Interviewer: The target is a bacterial DUF937 domain-containing protein: MSLMDFLQNAASALGGNPEQQVDHIAQNAPEGALGQLLAGAFHSDQTPAFGNMVGELFGQSSGAQQAGMLNQLLATLGPAVLSGAAGGALGNLLQPGATQVTPEQASQLSPAQVQEIATHAEQVHPGIVDQIAGFYAQHPTLVKTIGSAALAIALAKFKEHQQG

The starting binder is: HSRRERRRMAELAYMFALSLLPPRDQRRVARQLQVLMRRNLRRKGASRRTFRRLDRMVARFLRRHGRARSEVEASVIFFDFLLEFARFVEAN

This is the structural model for those sequences.
Amino acid sequence: MSLMDFLQNAASALGGNPEQQVDHIAQNAPEGALGQLLAGAFHSDQTPAFGNMVGELFGQSSGAQQAGMLNQLLATLGPAVLSGAAGGALGNLLQPGATQVTPEQASQLSPAQVQEIATHAEQVHPGIVDQIAGFYAQHPTLVKTIGSAALAIALAKFKEHQQG
Amino acid sequence: HSRRERRRMAELAYMFALSLLPPRDQRRVARQLQVLMRRNLRRKGASRRTFRRLDRMVARFLRRHGRARSEVEASVIFFDFLLEFARFVEAN
Repeated sequence: MSLMDFLQNAASALGGNPEQQVDHIAQNAPEGALGQLLAGAFHSDQTPAFGNMVGELFGQSSGAQQAGMLNQLLATLGPAVLSGAAGGALGNLLQPGATQVTPEQASQLSPAQVQEIATHAEQVHPGIVDQIAGFYAQHPTLVKTIGSAALAIALAKFKEHQQG
Repeated sequence: HSRRERRRMAELAYMFALSLLPPRDQRRVARQLQVLMRRNLRRKGASRRTFRRLDRMVARFLRRHGRARSEVEASVIFFDFLLEFARFVEAN
């Protein structure tokens, strides 16, 4: 059995209404737990690569959160180090001499471009991983939203599997 | 994203979701994972040592989880257990 098979079959023991479980998670998830879960995931060999996860989080972030994350990378590494990543996508948004992006500028980057930027940042400065985990730990609403959406998808797939 | 990366993302998302359930449900999932893995190990003819490793892993989790001082701590302990279980699946 695959890991997903184990997880899905074990979750069937919970029973209950999938929509009710999603609502409960959205309303009651412990504050701060999600940031610590992300830090664990960023460092695990059993999870996707850091850049892939940051790209997904970025795609679900507000423009202000997007700018905040990118500005943390810029503050740590400098615009010169990052300006060439993702085919120059970040560098093209920055005015000469600028060290920060606006929410409007940040929102122009695709999740795939951010994945490449974050991957490059990790290669240059591995300590960035913990800084970005700390950034997302300060935005638990974003992490709750992702967790709730993931559970809804997983429960929908589980329900189809039992009926098929 | 590659097919393998999409599968790993889905597995991560599901482990996150399970770790956000109430602590009672986290323990129920862990016990059911033990049941399912014991069936799989029996079918594969696994050694007694492998069964003992699984059972000790779950027992250790249940002890730590029962001593959690908050739901946050419980969720972290459960997620660590899921990562351990993932390694166990890969090895067996």

Designer: All structures and binding effects discussed here are computed, and none is measured.

Interviewer: The first round makes Tyr14→Phe in the binder's first helix. What happens?

Designer: The modelled interface holds level. Both rings lie against the target's Met4, Leu7 and Gln8, though phenylalanine exchanges a contact with Ala11 for one with Leu151. The tyrosine hydroxyl seems to add little. The starting design remains the parent, the best so far, on which the next mutation is made.

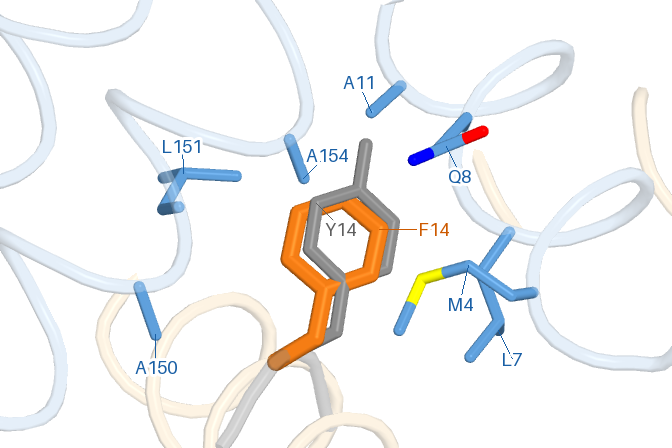
Tyr14→Phe, with the old side chain gray, the new one orange, and target residues including Met4, Leu7 and Gln8 blue. The close-ups each come from a single predicted structure, whose polar contacts are dashed; the text counts only contacts that most of the models share.

Interviewer: What about Arg8→Asn, earlier in that helix?

Designer: Again there is no real change, so the parent stays. Arginine hydrogen-bonds to the backbone of target Thr47, whereas the shorter asparagine rests against Pro48. A salt bridge between binder Arg87 and target Asp45 also disappears, suggesting that neither polar link is essential.

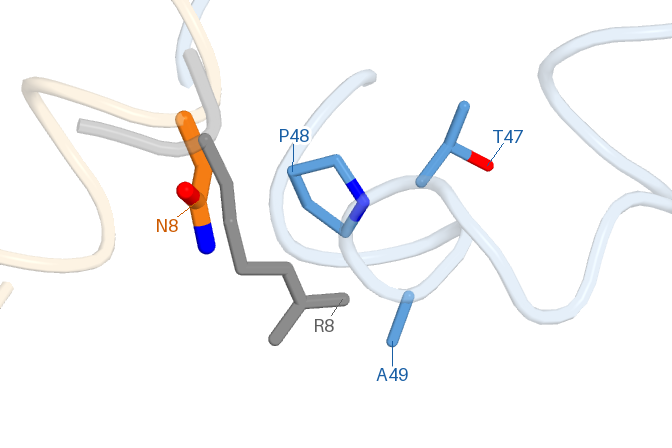
Arg8→Asn beside target Thr47, Pro48 and Ala49.

Interviewer: And Phe16→Ile, also in the first helix?

Designer: The modelled interface improves greatly, and this becomes the parent. Phenylalanine touches the target's Leu37, Leu38 and Ala41. Isoleucine keeps only Leu37, while binder Leu12 picks up target Ala41. The contacts alone don't explain such a gain. Possibly a smaller hydrophobic side chain lets the helices settle together more comfortably.

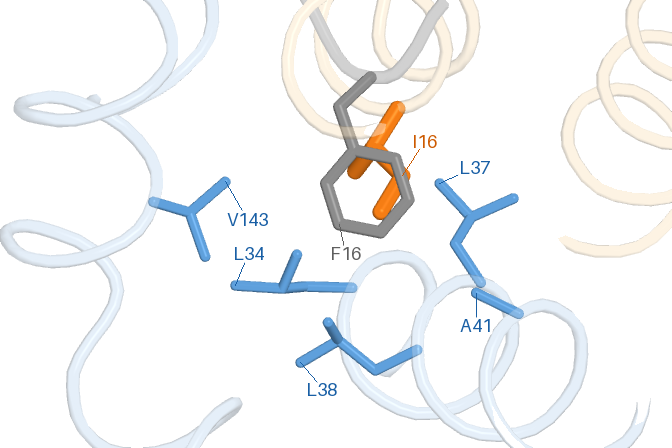
Phe16→Ile among target Leu34, Leu37, Leu38, Ala41 and Val143.

Interviewer: How does Phe79→Tyr fare, in the binder's fourth helix?

Designer: It makes the modelled interface deteriorate sharply, so Phe79 stays. Either ring meets the target's Leu37 and Ala41, and no lost contact accounts for the result. My inference is that the added hydroxyl sits in a nonpolar patch, giving up water without finding a hydrogen-bond partner.

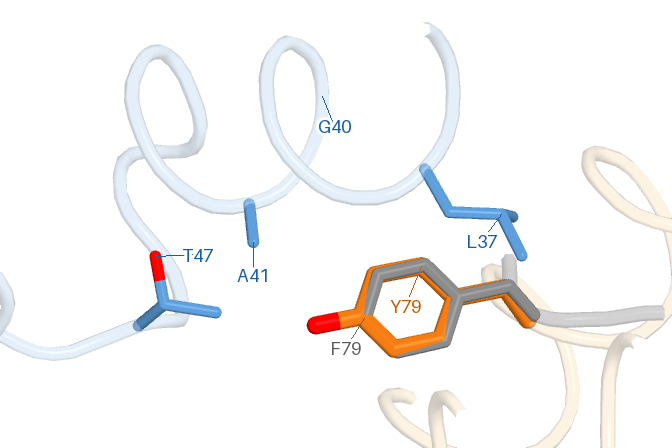
Phe79→Tyr near target Leu37, Gly40, Ala41 and Thr47.

Interviewer: This round pairs Glu11→Leu in the first helix with Val29→Ala in the second. What is the result?

Designer: The modelled interface deteriorates, and neither is kept. Leucine touches the same target residues as glutamate, Leu3 and Met4. Valine sits against target Leu14, but alanine only grazes it and Ala10, and binder Asp25 loses Leu14 too. Uncovering that leucine may be the cost, though the two mutations can't be judged separately.

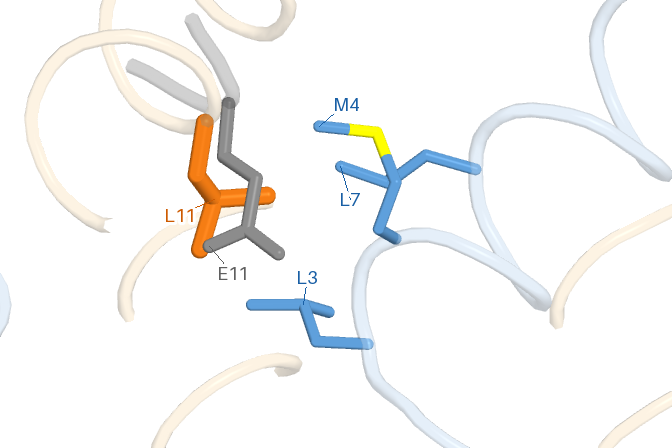
Glu11→Leu alongside target Leu3, Met4 and Leu7.

Interviewer: What does Ala17→Arg do in the first helix?

Designer: With arginine, the modelled interface deteriorates, and the parent stands. Alanine hardly reaches target Ile25. Arginine extends toward Glu19, Val22, Lys144 and their neighbours on the target, but only brushes them. It probably brings a charge into partly hydrophobic surroundings, near a lysine, without enough packing to compensate.

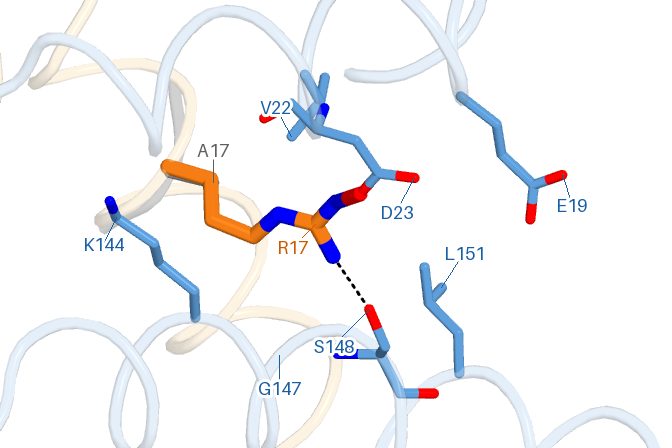
Ala17→Arg with target residues including Glu19, Val22, Lys144 and Gly147.

Interviewer: And Leu33→Arg, in the second helix?

Designer: The modelled interface deteriorates severely, so leucine is retained. In the parent it nestles against the target's Phe6, Leu7 and Ala10. The variant can't be placed reliably on the target, so its contacts are unknown, but that nonpolar surface would be expected to accommodate a charge poorly.

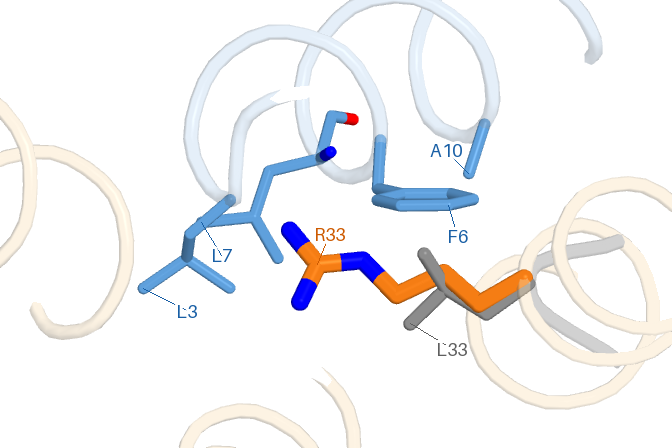
Leu33→Arg overlaid on the parent's pose, with target Leu3, Phe6, Leu7 and Ala10.

Interviewer: Further along that helix comes Asn40→Leu. What follows?

Designer: The modelled interface is essentially unchanged, and Asn40 stays. Both side chains touch target Phe6. The binder already surrounds that ring with residues such as Leu33, Leu36 and Met37, so more hydrophobic surface may have little to add.

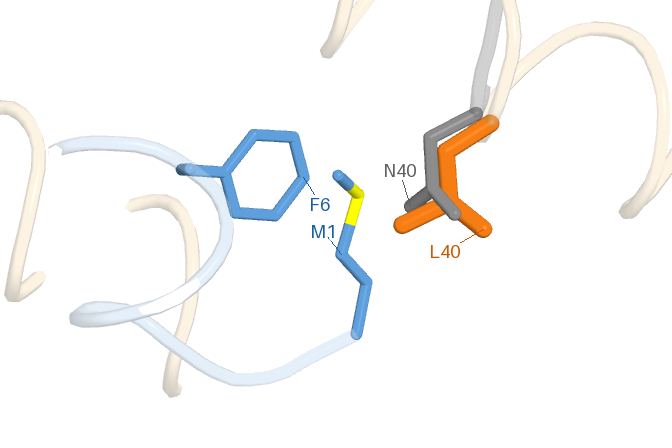
Asn40→Leu next to target Met1 and Phe6.

Interviewer: Back in the first helix, what comes of Ala17→Met?

Designer: The modelled interface improves, giving a new parent that carries Ile16 and Met17. Where alanine made scant contact, methionine lies against the target's Val22, Val143, Lys144 and Gly147, and binder Ala10 gains target Ala150. Since arginine did worse here, length alone is insufficient. The space seems to suit a nonpolar chain that can fill it.

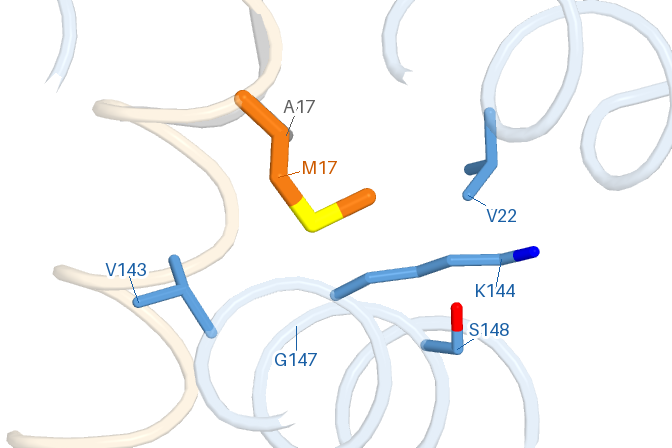
Ala17→Met amid target Val22, Val143, Lys144, Gly147 and Ser148.

Interviewer: What about Glu5→Lys together with Ile16→Thr, both in the first helix?

Designer: Together they make the modelled interface deteriorate markedly, and both are dropped. Glutamate's hydrogen bond to target Asn52 gives way to a lysine that merely skims Asn52 and Gln115. Threonine still touches target Leu37, but brings a hydroxyl to the hydrophobic spot that isoleucine occupied. Either mutation, or both, could be responsible.

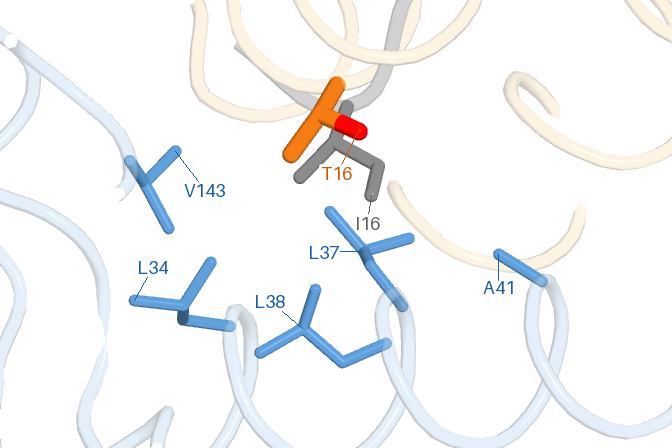
Ile16→Thr facing target Leu34, Leu37, Leu38, Ala41 and Val143.

Interviewer: Next are Leu20→Phe in the first helix and Phe85→Asn in the fourth. How do they do?

Designer: The modelled interface deteriorates steeply, leaving the parent in place. At position 20, phenylalanine keeps most of leucine's partners but trades target Ile25 for Pro30. Phe85 covers the target's Leu3 and Phe6, whereas asparagine scarcely reaches Leu3. Binder Ile16 and Ser75 also lose target Leu37. Lost aromatic packing at 85 and crowding at 20 are both plausible, and this round can't separate them.

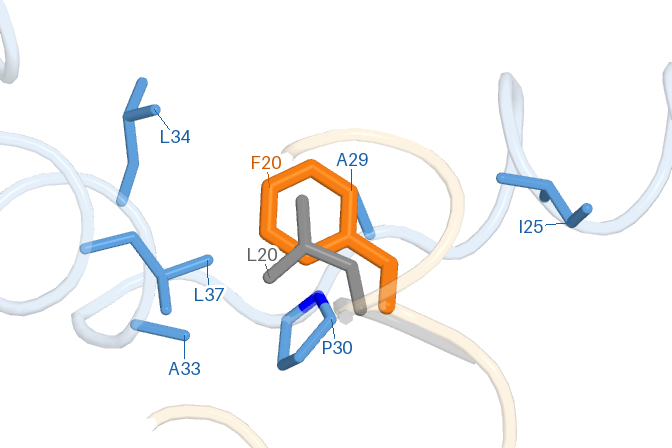
Leu20→Phe with target residues including Ile25, Pro30, Leu34 and Leu37.

Interviewer: And Asp25→Asn, in the binder's second helix?

Designer: It leaves the modelled interface about where it was, and isn't adopted. Both residues touch target Leu14, although binder Leu21 loses its contact there. The two side chains are similar in shape, and the negative charge appears to matter little.

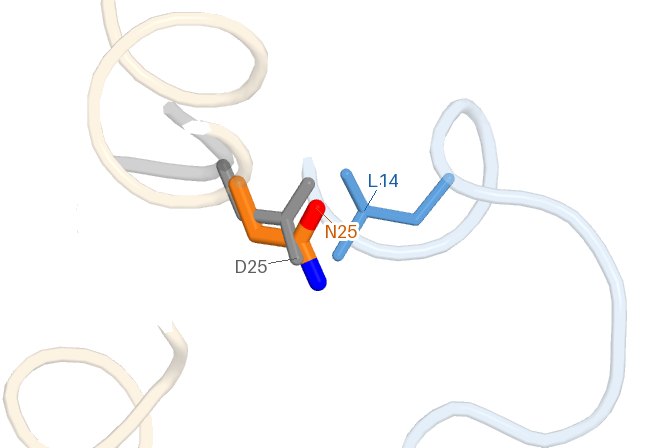
Asp25→Asn beside target Leu14.

Interviewer: What happens with Met9→Arg in the first helix plus Val72→Arg in the fourth?

Designer: There is a large deterioration in the modelled interface, so neither goes forward. Arg9 forms a salt bridge with target Glu56 and touches Pro48, but gives up methionine's contacts with Met53 and Leu57. Arg72 keeps valine's target partners, Ala33 and Gln36, and adds Gly32, while binder Leu20 loses Ala33. The salt bridge may not repay the lost hydrophobic packing, though neither arginine is tested alone.

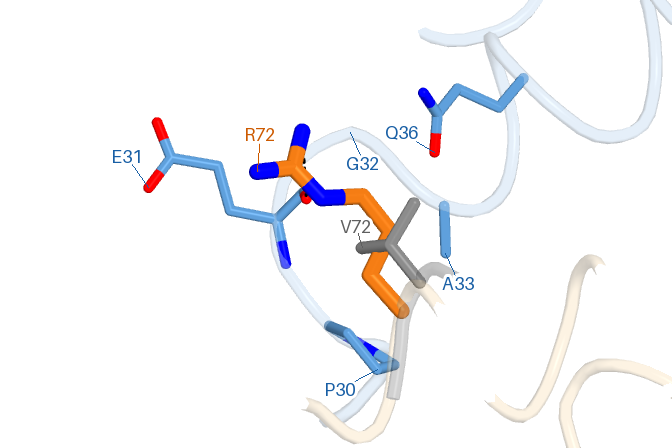
Val72→Arg near target Pro30, Glu31, Gly32, Ala33 and Gln36.

Interviewer: How about Glu5→Leu in the first helix, combined with Asp25→Asn in the second?

Designer: The modelled interface improves, and both enter the parent. Leucine gives up the hydrogen bond to target Asn52 and instead lies against Pro48, Asn52 and Glu56. Binder Asn25 still touches target Leu14. Because Asp25→Asn alone made no real difference to the same parent, Leu5 probably supplies the gain. Even polar target residues offer carbon atoms to pack against, and removing a negative charge near target Glu56 may help too.

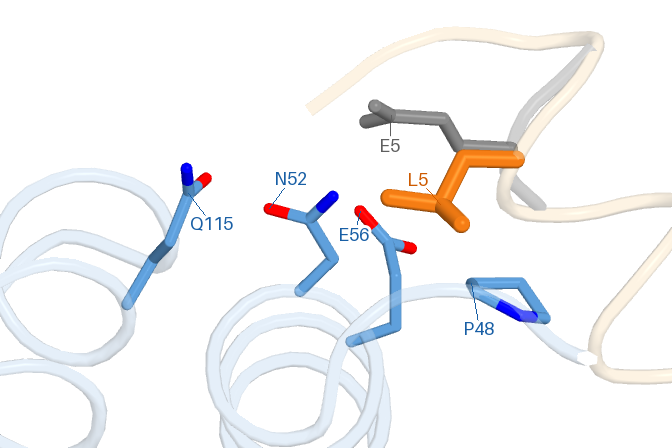
Glu5→Leu with target Pro48, Asn52, Glu56 and Gln115.

Interviewer: What does Met17→Leu do in the first helix?

Designer: The modelled interface comes out much the same, so Met17 stays. Leucine retains the target's Val22, Val143 and Lys144 and adds Gly147, which methionine doesn't pack against in this parent. That suggests the site accepts nonpolar side chains of about this size, with no special need for sulfur.

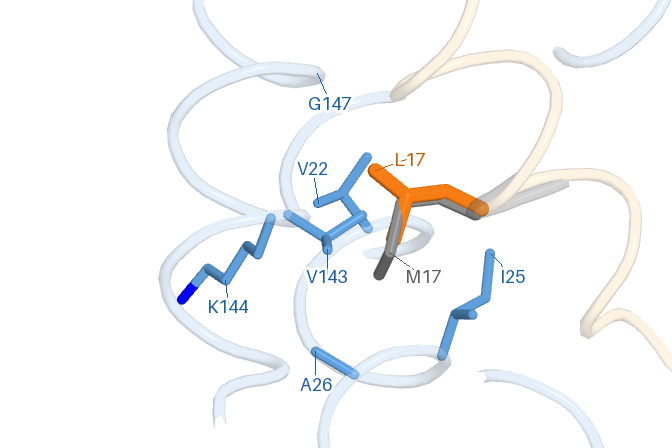
Met17→Leu among target residues including Val22, Val143, Lys144 and Gly147.

Interviewer: And Ala13→Arg with Leu20→Ile, in the same helix?

Designer: The modelled interface deteriorates heavily, and the parent is kept. Arginine preserves alanine's contact with target Ile146 and adds a hydrogen bond to Gln60. Isoleucine holds the target's Ile25 and Ala29 but loses Ala33, Leu34 and Leu37, perhaps because it branches closer to the backbone than leucine. Binder Ala10 and Met17 also lose target Ala150 and Lys144, respectively. Bulk at 13, altered shape at 20, or both may disturb how the helix sits.

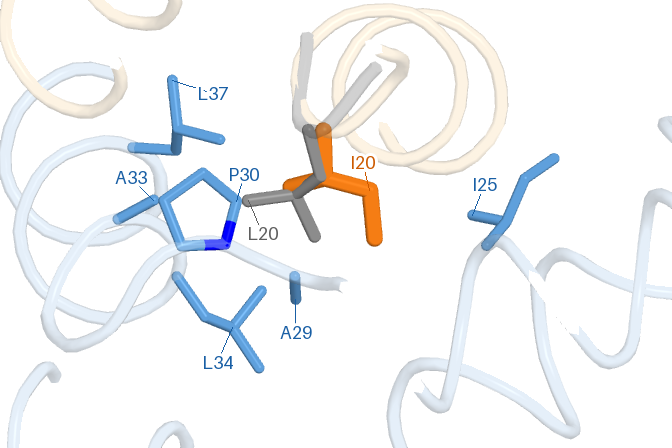
Leu20→Ile with target residues including Ile25, Ala29, Ala33, Leu34 and Leu37.

Interviewer: Which design is best overall?

Designer: The one carrying Glu5→Leu, Phe16→Ile, Ala17→Met and Asp25→Asn. Its modelled interface improves greatly on the start and is predicted with confidence.

Its sequence is: HSRRLRRRMAELAYMIMLSLLPPRNQRRVARQLQVLMRRNLRRKGASRRTFRRLDRMVARFLRRHGRARSEVEASVIFFDFLLEFARFVEAN

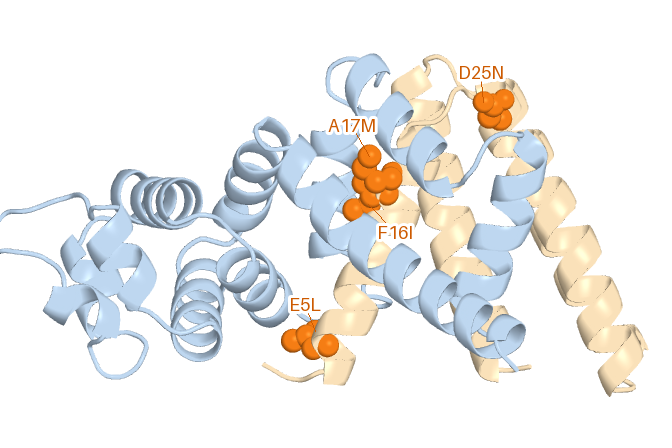
The final complex, with the target pale blue, the binder pale orange, and side chains that differ from the start as orange spheres.

Interviewer: So what does this target want from a binder?

Designer: The predictions favor a hydrophobic face with carefully sized side chains, especially along the binder's first helix. That means leucine at 5 against target Pro48, Asn52 and Glu56, isoleucine in preference to phenylalanine at 16 against target Leu37, and methionine or leucine at 17 reaching target Val22 and Val143. On the other helices, they favor keeping binder Leu33 against target Phe6 and Leu7, and binder Phe79 against target Leu37 and Ala41.

The binder's Met9, Ala13, Leu20, Val29, Val72 and Phe85 also look worth preserving, though that evidence comes only from paired mutations. Binder positions 8, 14, 25 and 40 tolerate the substitutions tried.

The predictions disfavor arginine at binder positions 17 and 33 and an added hydroxyl at 79. They also caution against judging a design by a new salt bridge or hydrogen bond when hydrophobic packing is lost alongside it.